Mutating a minibinder against a Photorhabdus serine hydrolase

The target, a serine hydrolase family protein from Photorhabdus: MNFDNVVIVHGLMATPDHHWFPWLKAQYEKLNVNVIVPEMPESHVPSPHLWQEKLQESIPNPNERTLFIGHSLGCITTLRYIASLPDNINIGGVVLIAGFYEKLSTLPELNIFTEENLNFRPLIQKIKQRIAILSLNDEIVSPQFTLNLSQQLQAELYGFPDGGHFLDRDGFTVFPKLEKVLKDNSML

The starting binder, 66 residues long: MEDEEDILEFILKIFRKYSKNGAVIIIRYSRIEEDGKRFLEIEIRIVPDDDDDDDDLTFVFIIDED

Predicted starting complex, target first:
């Protein structure tokens, strides 16, 4: 276990109590790992500025033993937050689940999050371990978007056949395959 | 771009063939320099849902980037 702080960043219309987030938090709490799951403001009508402020307020000392686990909109939000950190700060890892950095035709209201270009080269340099996870039957964020993100970020990519969008309604109140990915990478 | 679409389609095709019991697809990207030329190595591993590493299928593609 290479991490002593974990940050779980939820997506559109979610809260810290949705999906697999409480289950994953409990897995880390069994190990006495500090876990932060910020409740992003107005997640039904999200604002990039307010979400960045929330992360800045919630994470006191991001460093090389900090792990971020993002879901959907939380993925690009996490990357932009890390990109905003001083150059001398390095991050231990990211796990980006059903992430994207491009406009989604399925959710045009999120275009404001993807309008500014994201420079991936500094991110690759700042983040020691980079993992992306896609679902082959995701109808909200097509797997191509997460594949594209993994290429840009030079992230190790895991693909699952039937995850949907990894939501409660897709059967994800626990996520054992994520637990395996995390354990295999010294992240849990 | 076209190579990325070909690889995703290949993953989906192989996955339909082997996807009983929720197999996992793992893709690793490695950038390699050899003799001043750049290459992208793409390793695709298909892991059956039985936790037996001996059942893994691995495909490796090497793409010129220059």
């Amino acid at each position: 276990m290479n991490f002593d702080n974990v940050v779980i960043v939820h997506g559109l219309m979610a809260t810290p109590d949705h999906h697999w987030f409480p289950w994953l938090k409990a897995q880390y709490e069994k190990l006495n790992v500090n876990v932060i799951v910020p409740e992003m403001p107005e997640s039904h009508v999200p604002s990039p500025h307010l979400w960045q402020e929330k992360l800045q307020e919630s994470i006191p000392n991001p460093n090389e033993r900090t792990l971020f686990i993002g879901h959907s909109l939380g993925c690009i939000t996490t990357l932009r937050y890390i990109a905003s950190l001083p150059d001398n700060i390095n991050i231990g890892g990211v796990v980006l689940i059903a992430g994207f950095y491009e406009k989604l035709s399925t959710l045009p209201e999120l275009n404001i999050f993807t309008e500014e270009n994201l420079n991936f080269r500094p991110l690759i340099q700042k983040i020691k371990q980079r993992i992306a996870i896609l679902s082959l039957n995701d109808e909200i964020v097509s797997p191509q978007f997460t594949l594209n993100l993994s290429q840009q970020l030079q992230a190790e990519l895991y693909g699952f056949p039937d995850g949907g969008h990894f939501l409660d309604r897709d059967g994800f109140t626990v996520f054992p395959k994520l637990e395996k990915v995390l354990k295999d990478n010294s992240m849990l | 771009m076209e190579d990325e679409e070909d690889i995703l389609e290949f993953i989906l095709k192989i996955f339909r063939k082997y996807s009983k019991n929720g197999a996992v697809i793992i893709i690793r990207y490695s950038r390699i320099e050899e003799d001043g030329k750049r290459f992208l190595e793409i390793e695709i591993r298909i892991v059956p849902d039985d936790d037996d590493d001996d059942d893994d299928l691995t495909f490796v593609f090497i793409i010129d980037e220059d």

The site comprised the target's strand from E156 to G159, the helical stretch from P143 to Q151, and neighbors including L136, Q154 and K180. Every residue numbered above 100 here is the target's, and all others are the binder's. The structures and binding effects were predicted, not measured. The starting binder could not be placed reliably on the target, and it served as the first working design.

The first design combined Y29K and R31K in the binder's first strand, where neither original residue had assignable contacts. Predicted affinity decreased. The placement remained uncertain, leaving no structural explanation, and both mutations were dropped.

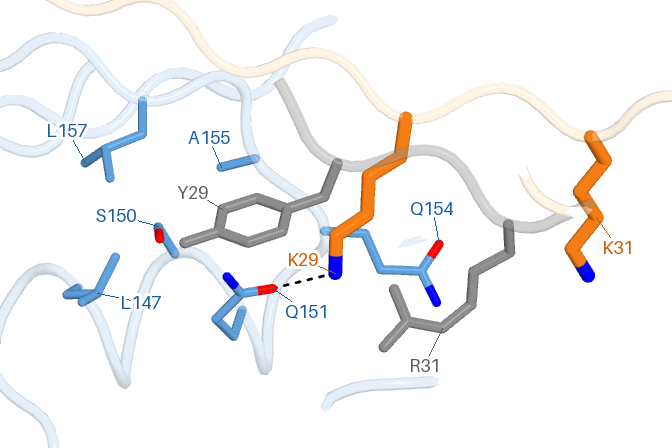
Y29K and R31K near target S150, Q151 and Q154, with old side chains in gray, new ones in orange and target residues in blue. Each close-up shows one of several predicted models, with close polar atoms joined by dashes; the description keeps to bonds found in a majority of the models.

Next came F15D, replacing a helix phenylalanine whose partners were likewise undefined. Predicted affinity worsened. There was still no dependable model of the complex, though swapping an aromatic ring for a charge may have removed useful nonpolar surface. F15 stayed.

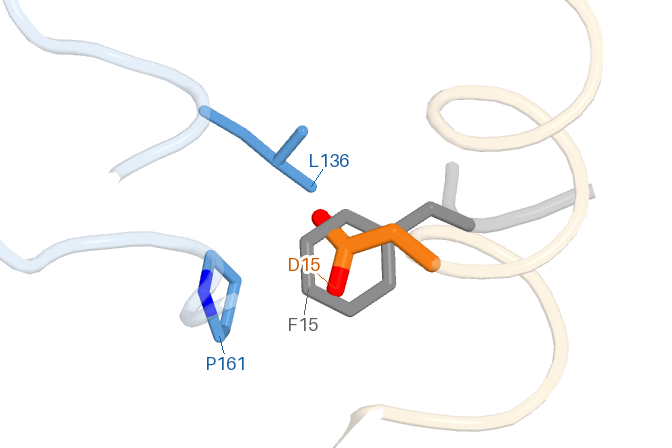
F15D with target L136 and P161.

I27V, in the first strand, was paired with D64N, in the third, again at positions without known contacts. This variant was predicted to perform better against the target and became the working design. The binder now had a defined position, with V27 lying against L157 and hydrogen bonding to it backbone to backbone, as paired strands do. N64 made no lasting contact. The smaller valine may have let the strands meet, but the two mutations were never separated, so neither can take the credit.

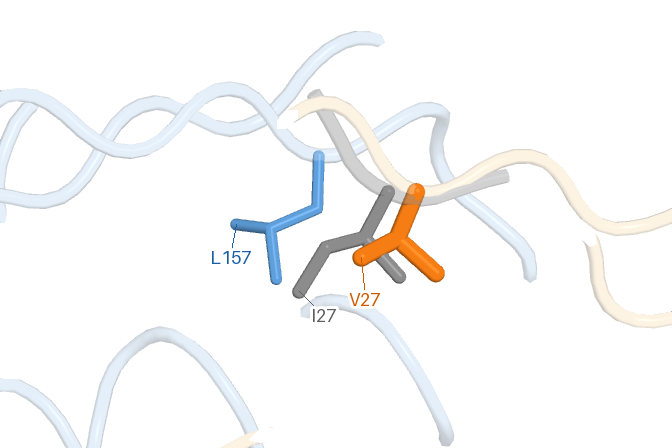
I27V beside target L157.

L12F enlarged a helix residue that rested against Q144 and L147. The modelled association was essentially unaltered. The phenylalanine kept L147 and exchanged Q144 for P143, suggesting that this patch could take another large hydrophobic group. Leucine was retained.

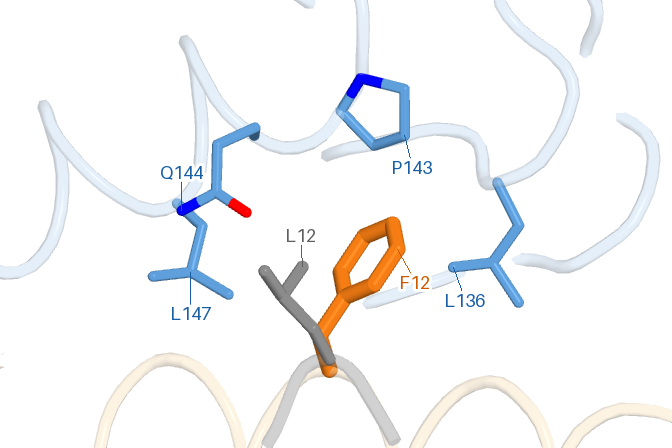
L12F among target P143, Q144 and L147.

R28I replaced a first-strand arginine that lay along E156 and formed a salt bridge with it. Of the two, the working design was the better predicted binder by far. The variant could no longer be placed reliably. Isoleucine cannot pair with a carboxylate, and that pairing probably helped hold the strands in register.

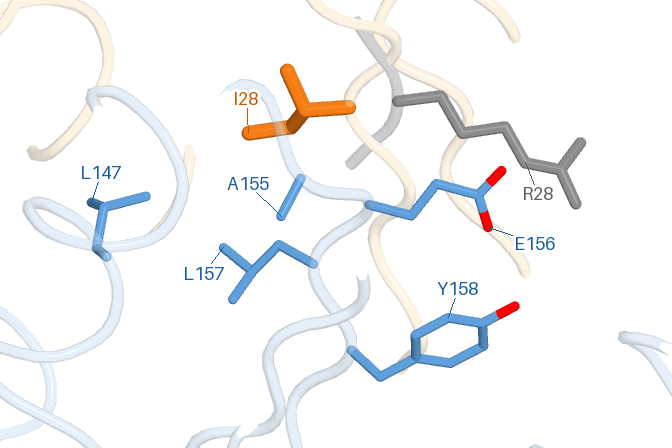
R28I near target E156, L157 and Y158.

Y29K was then tried alone. In the working design, the tyrosine hydrogen bonded to S150 and nestled against S150, Q151, Q154 and A155. Predicted affinity decreased sharply. The binder again lost its defined position, perhaps because a slender, flexible lysine could not fill the space of a broad, rigid ring. Y29 stayed.

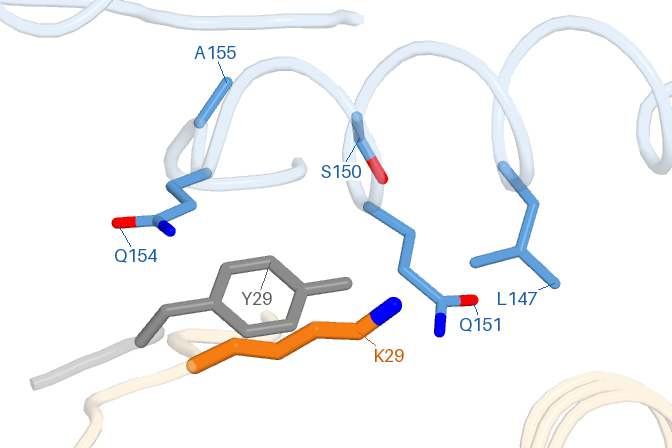
Y29K near target S150, Q151, Q154 and A155.

A23L added bulk to a binder loop at a position with no persistent target contact. Computed affinity worsened. The leucine found no partner either, so the contacts did not explain the loss, and alanine was kept.

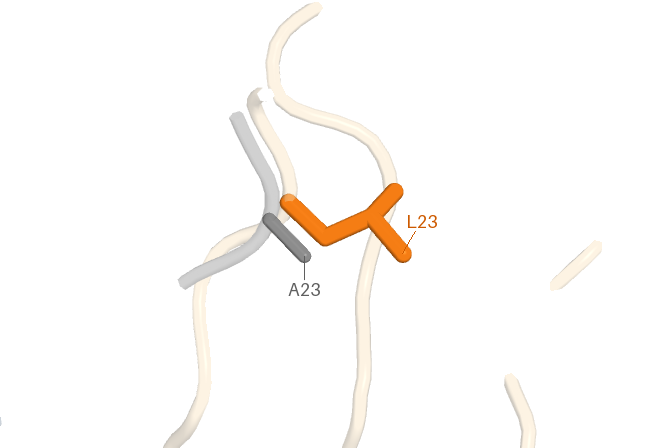
A23L, with the old binder laid onto the new pose and no target residue near enough to draw.

R28K put a different basic side chain in place of the arginine paired with E156. The variant was predicted to perform on par with the working design, which was retained. Lysine preserved both the packing and the salt bridge. Taken with R28I, this suggested that a positive charge on a long side chain mattered more than arginine's particular shape.

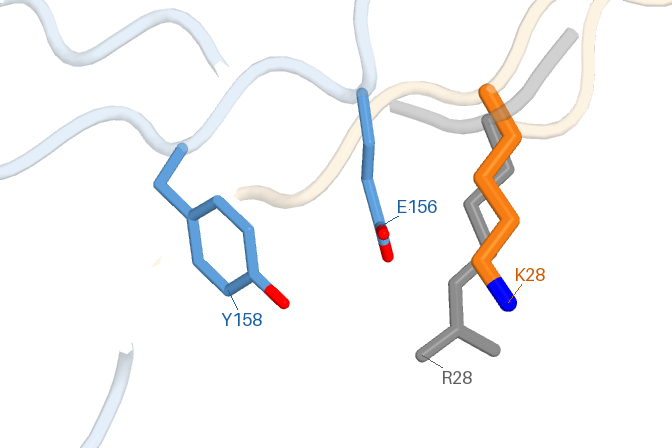
R28K with target E156 and Y158.

V24E placed an acid in the first strand, where valine had touched F160. The mutation strengthened the predicted association and was carried forward. The glutamate gave up F160 and formed a salt bridge with K180, although it also came close to the like charge of D184. The attraction apparently outweighed both the repulsion and the lost nonpolar contact.

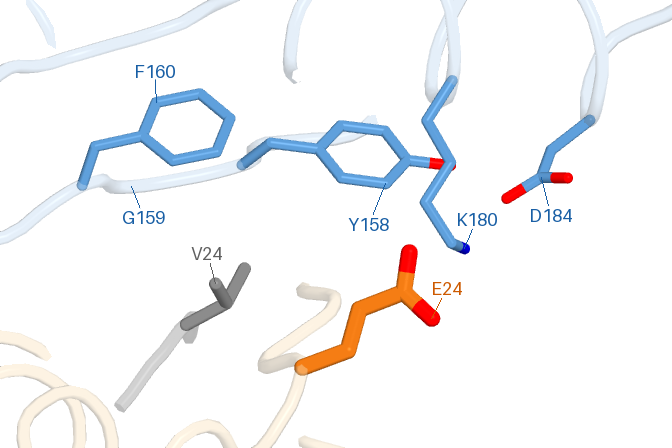
V24E near target F160, K180 and D184.

I26V trimmed a first-strand residue lying against E156 and Y158. Neither this variant nor the working design was the clearly better predicted binder. Valine reached the same two residues, so the extra carbon of isoleucine seemed dispensable. The working design kept I26.

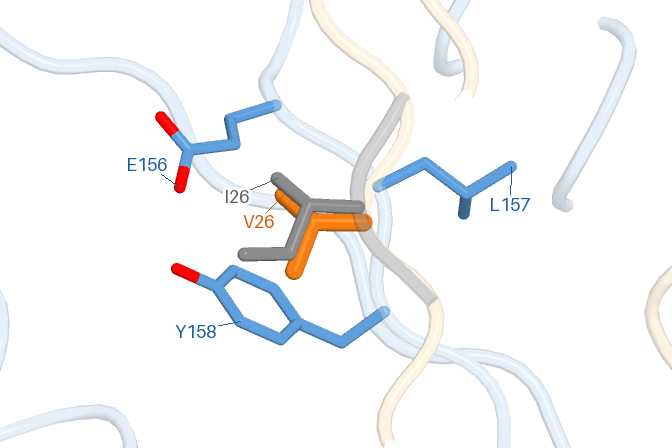
I26V against target E156 and Y158.

The next design combined L12D and Y29F. The leucine had touched Q144 and L147, and the tyrosine had sat against Q151, Q154 and A155 while hydrogen bonding to S150. Predicted affinity fell steeply, and both mutations were discarded. No reliable placement survived. A charge beside the hydrophobic L147 could have been responsible, as could the missing tyrosine hydroxyl, and this design could not distinguish them.

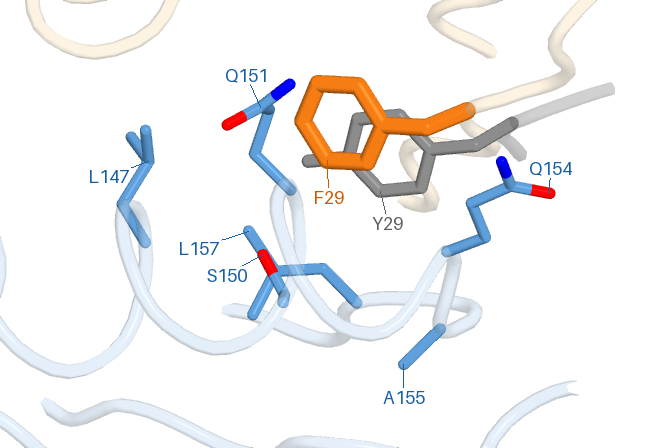
Y29F near target S150, Q151, Q154 and A155.

Y29H put a smaller, polar ring in place of the tyrosine that spanned S150, Q151, Q154 and A155. Modelled affinity worsened. Histidine kept the hydrogen bond to S150 and most of the packing, but did not reach A155. It did less harm than lysine, consistent with a site that favors a hydrogen-bonding ring and is better filled by tyrosine, which stayed.

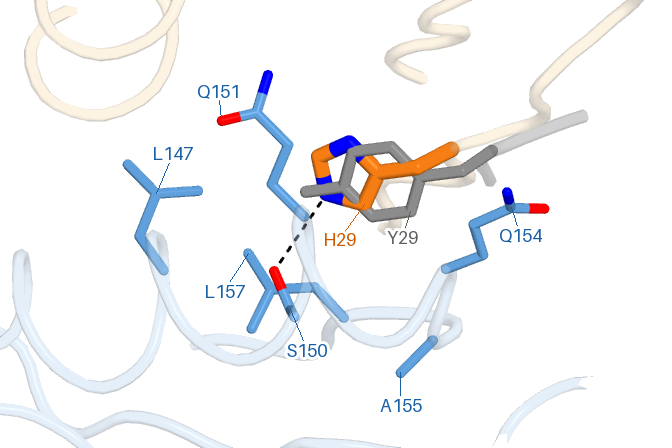
Y29H with target S150, Q151, Q154 and A155.

L12V shortened the helix side chain facing Q144 and L147. The variant was predicted to perform far worse than the working design and was set aside. Valine held no steady contact with the target. Since phenylalanine had been tolerated, reach was probably the issue, though valine's poorer fit to helices may have contributed.

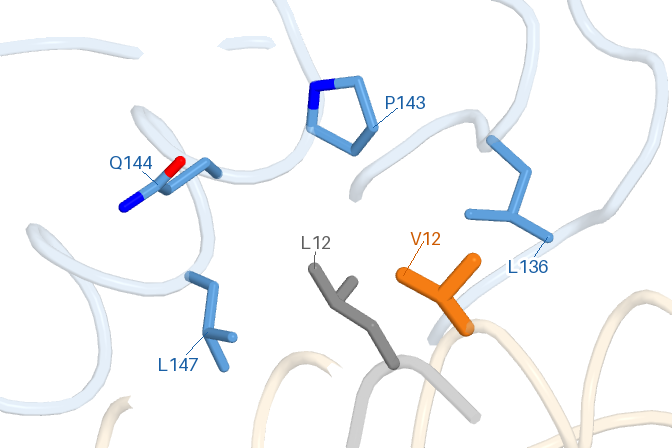
L12V near target P143, Q144 and L147.

R31Y exchanged a first-strand arginine, which leaned on Q154, for an aromatic residue. The predicted association was about the same, and the mutation was not adopted. Tyrosine also lay against Q154, implying that the positive charge offered no special advantage.

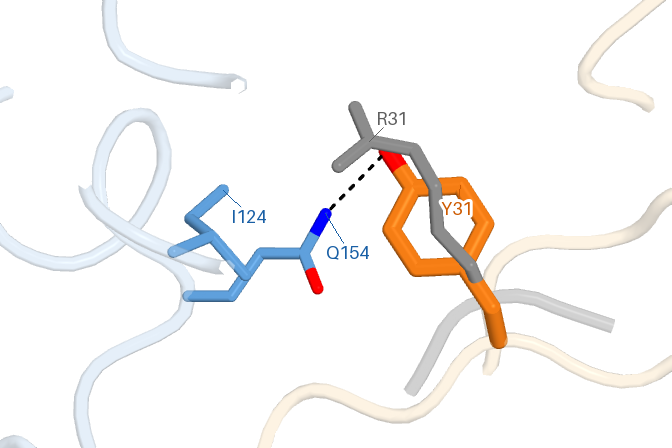
R31Y with target I124 and Q154.

R31A cut that same arginine beside Q154 back to a methyl group. Of the two, the variant was by far the better predicted binder, and it became the working design. Alanine only grazed Q154, so added contact at this position did not explain the gain. Arginine and tyrosine, both bulky, may have been similarly in the way, with alanine letting the rest of the interface settle.

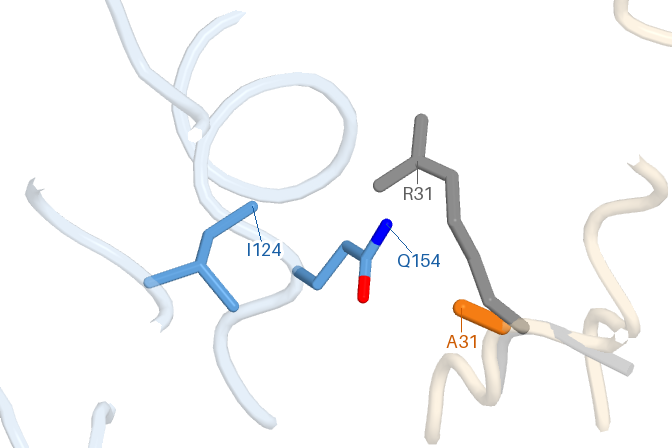
R31A with target I124 and Q154.

I25H changed a first-strand isoleucine that only brushed L157, Y158 and G159. Predicted affinity decreased greatly, so isoleucine stayed. Histidine lay against G159 and made hydrogen bonds to its backbone, including one between main chains, but the binder's F15 lost its contact with Y158. The polar ring may have disturbed the hydrophobic packing nearby, at a cost the new bonds could not repay.

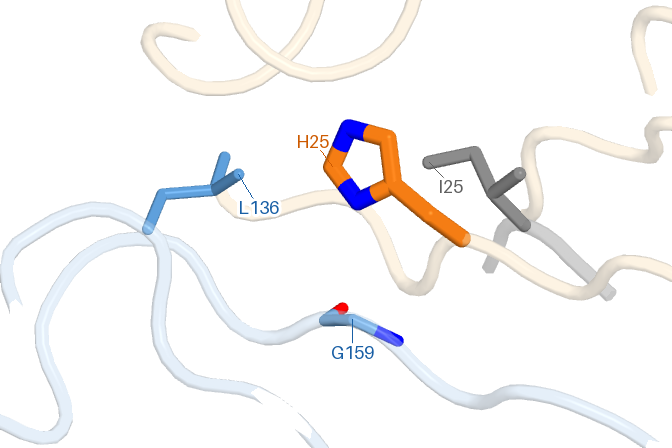
I25H near target L136 and G159.

E24A and L40G were made together. The glutamate had paired with K180, close to D184, and the leucine, in the second strand, had rested on Q154. Computed affinity worsened greatly, and neither mutation was kept. Both new residues lacked steady target contacts. I25 gained a backbone hydrogen bond with G159, while F15 again lost Y158. The broken salt bridge, the missing leucine and glycine's tendency to loosen a strand were all plausible causes, and none was isolated.

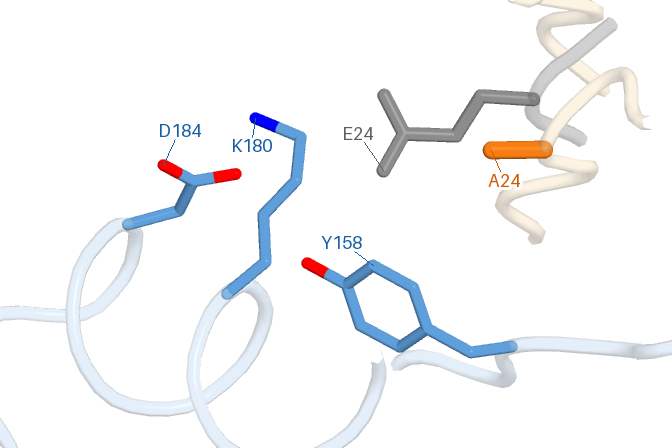
E24A near target Y158, K180 and D184.

The best design overall was the one reached with R31A, carrying V24E, I27V, R31A and D64N. It was predicted to bind far better than the starting binder, through a confidently modelled interface.

Its sequence: MEDEEDILEFILKIFRKYSKNGAEIIVRYSAIEEDGKRFLEIEIRIVPDDDDDDDDLTFVFIINED

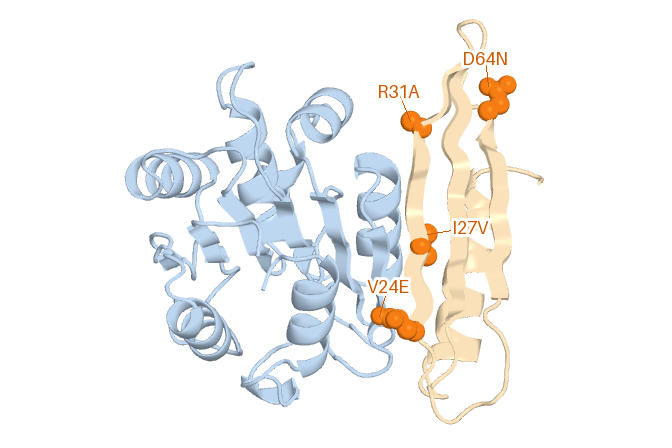
The final complex, with the target in pale blue, the binder in pale orange and side chains that differ from the start as orange spheres.

For this target, the predictions favor a strand paired with L157 through the backbone of binder residue 27, with a helix alongside. On the strand, they favor an acid at 24 for K180, isoleucine over histidine at 25, isoleucine or valine at 26, and arginine or lysine at 28 for E156. Tyrosine is preferred at 29, where it both fills space and hydrogen bonds to S150, and a small residue at 31.

On the helix, the models favor leucine or phenylalanine at 12, which joins L8 and I11 in covering L147, and they place F15 against L136 and L157 through G159. The contacts of E4 with Q151 and L40 with Q154 belong to the same interface but were never tested alone. The predictions argue against a short side chain at 12, aspartate at 15, leucine at 23, loss of the charge at 28, a lysine or smaller ring at 29, and bulk at 31. They also caution against judging by hydrogen bonds alone: both variants that gained one to G159 lost the contact between F15 and Y158, and both were predicted to bind far worse.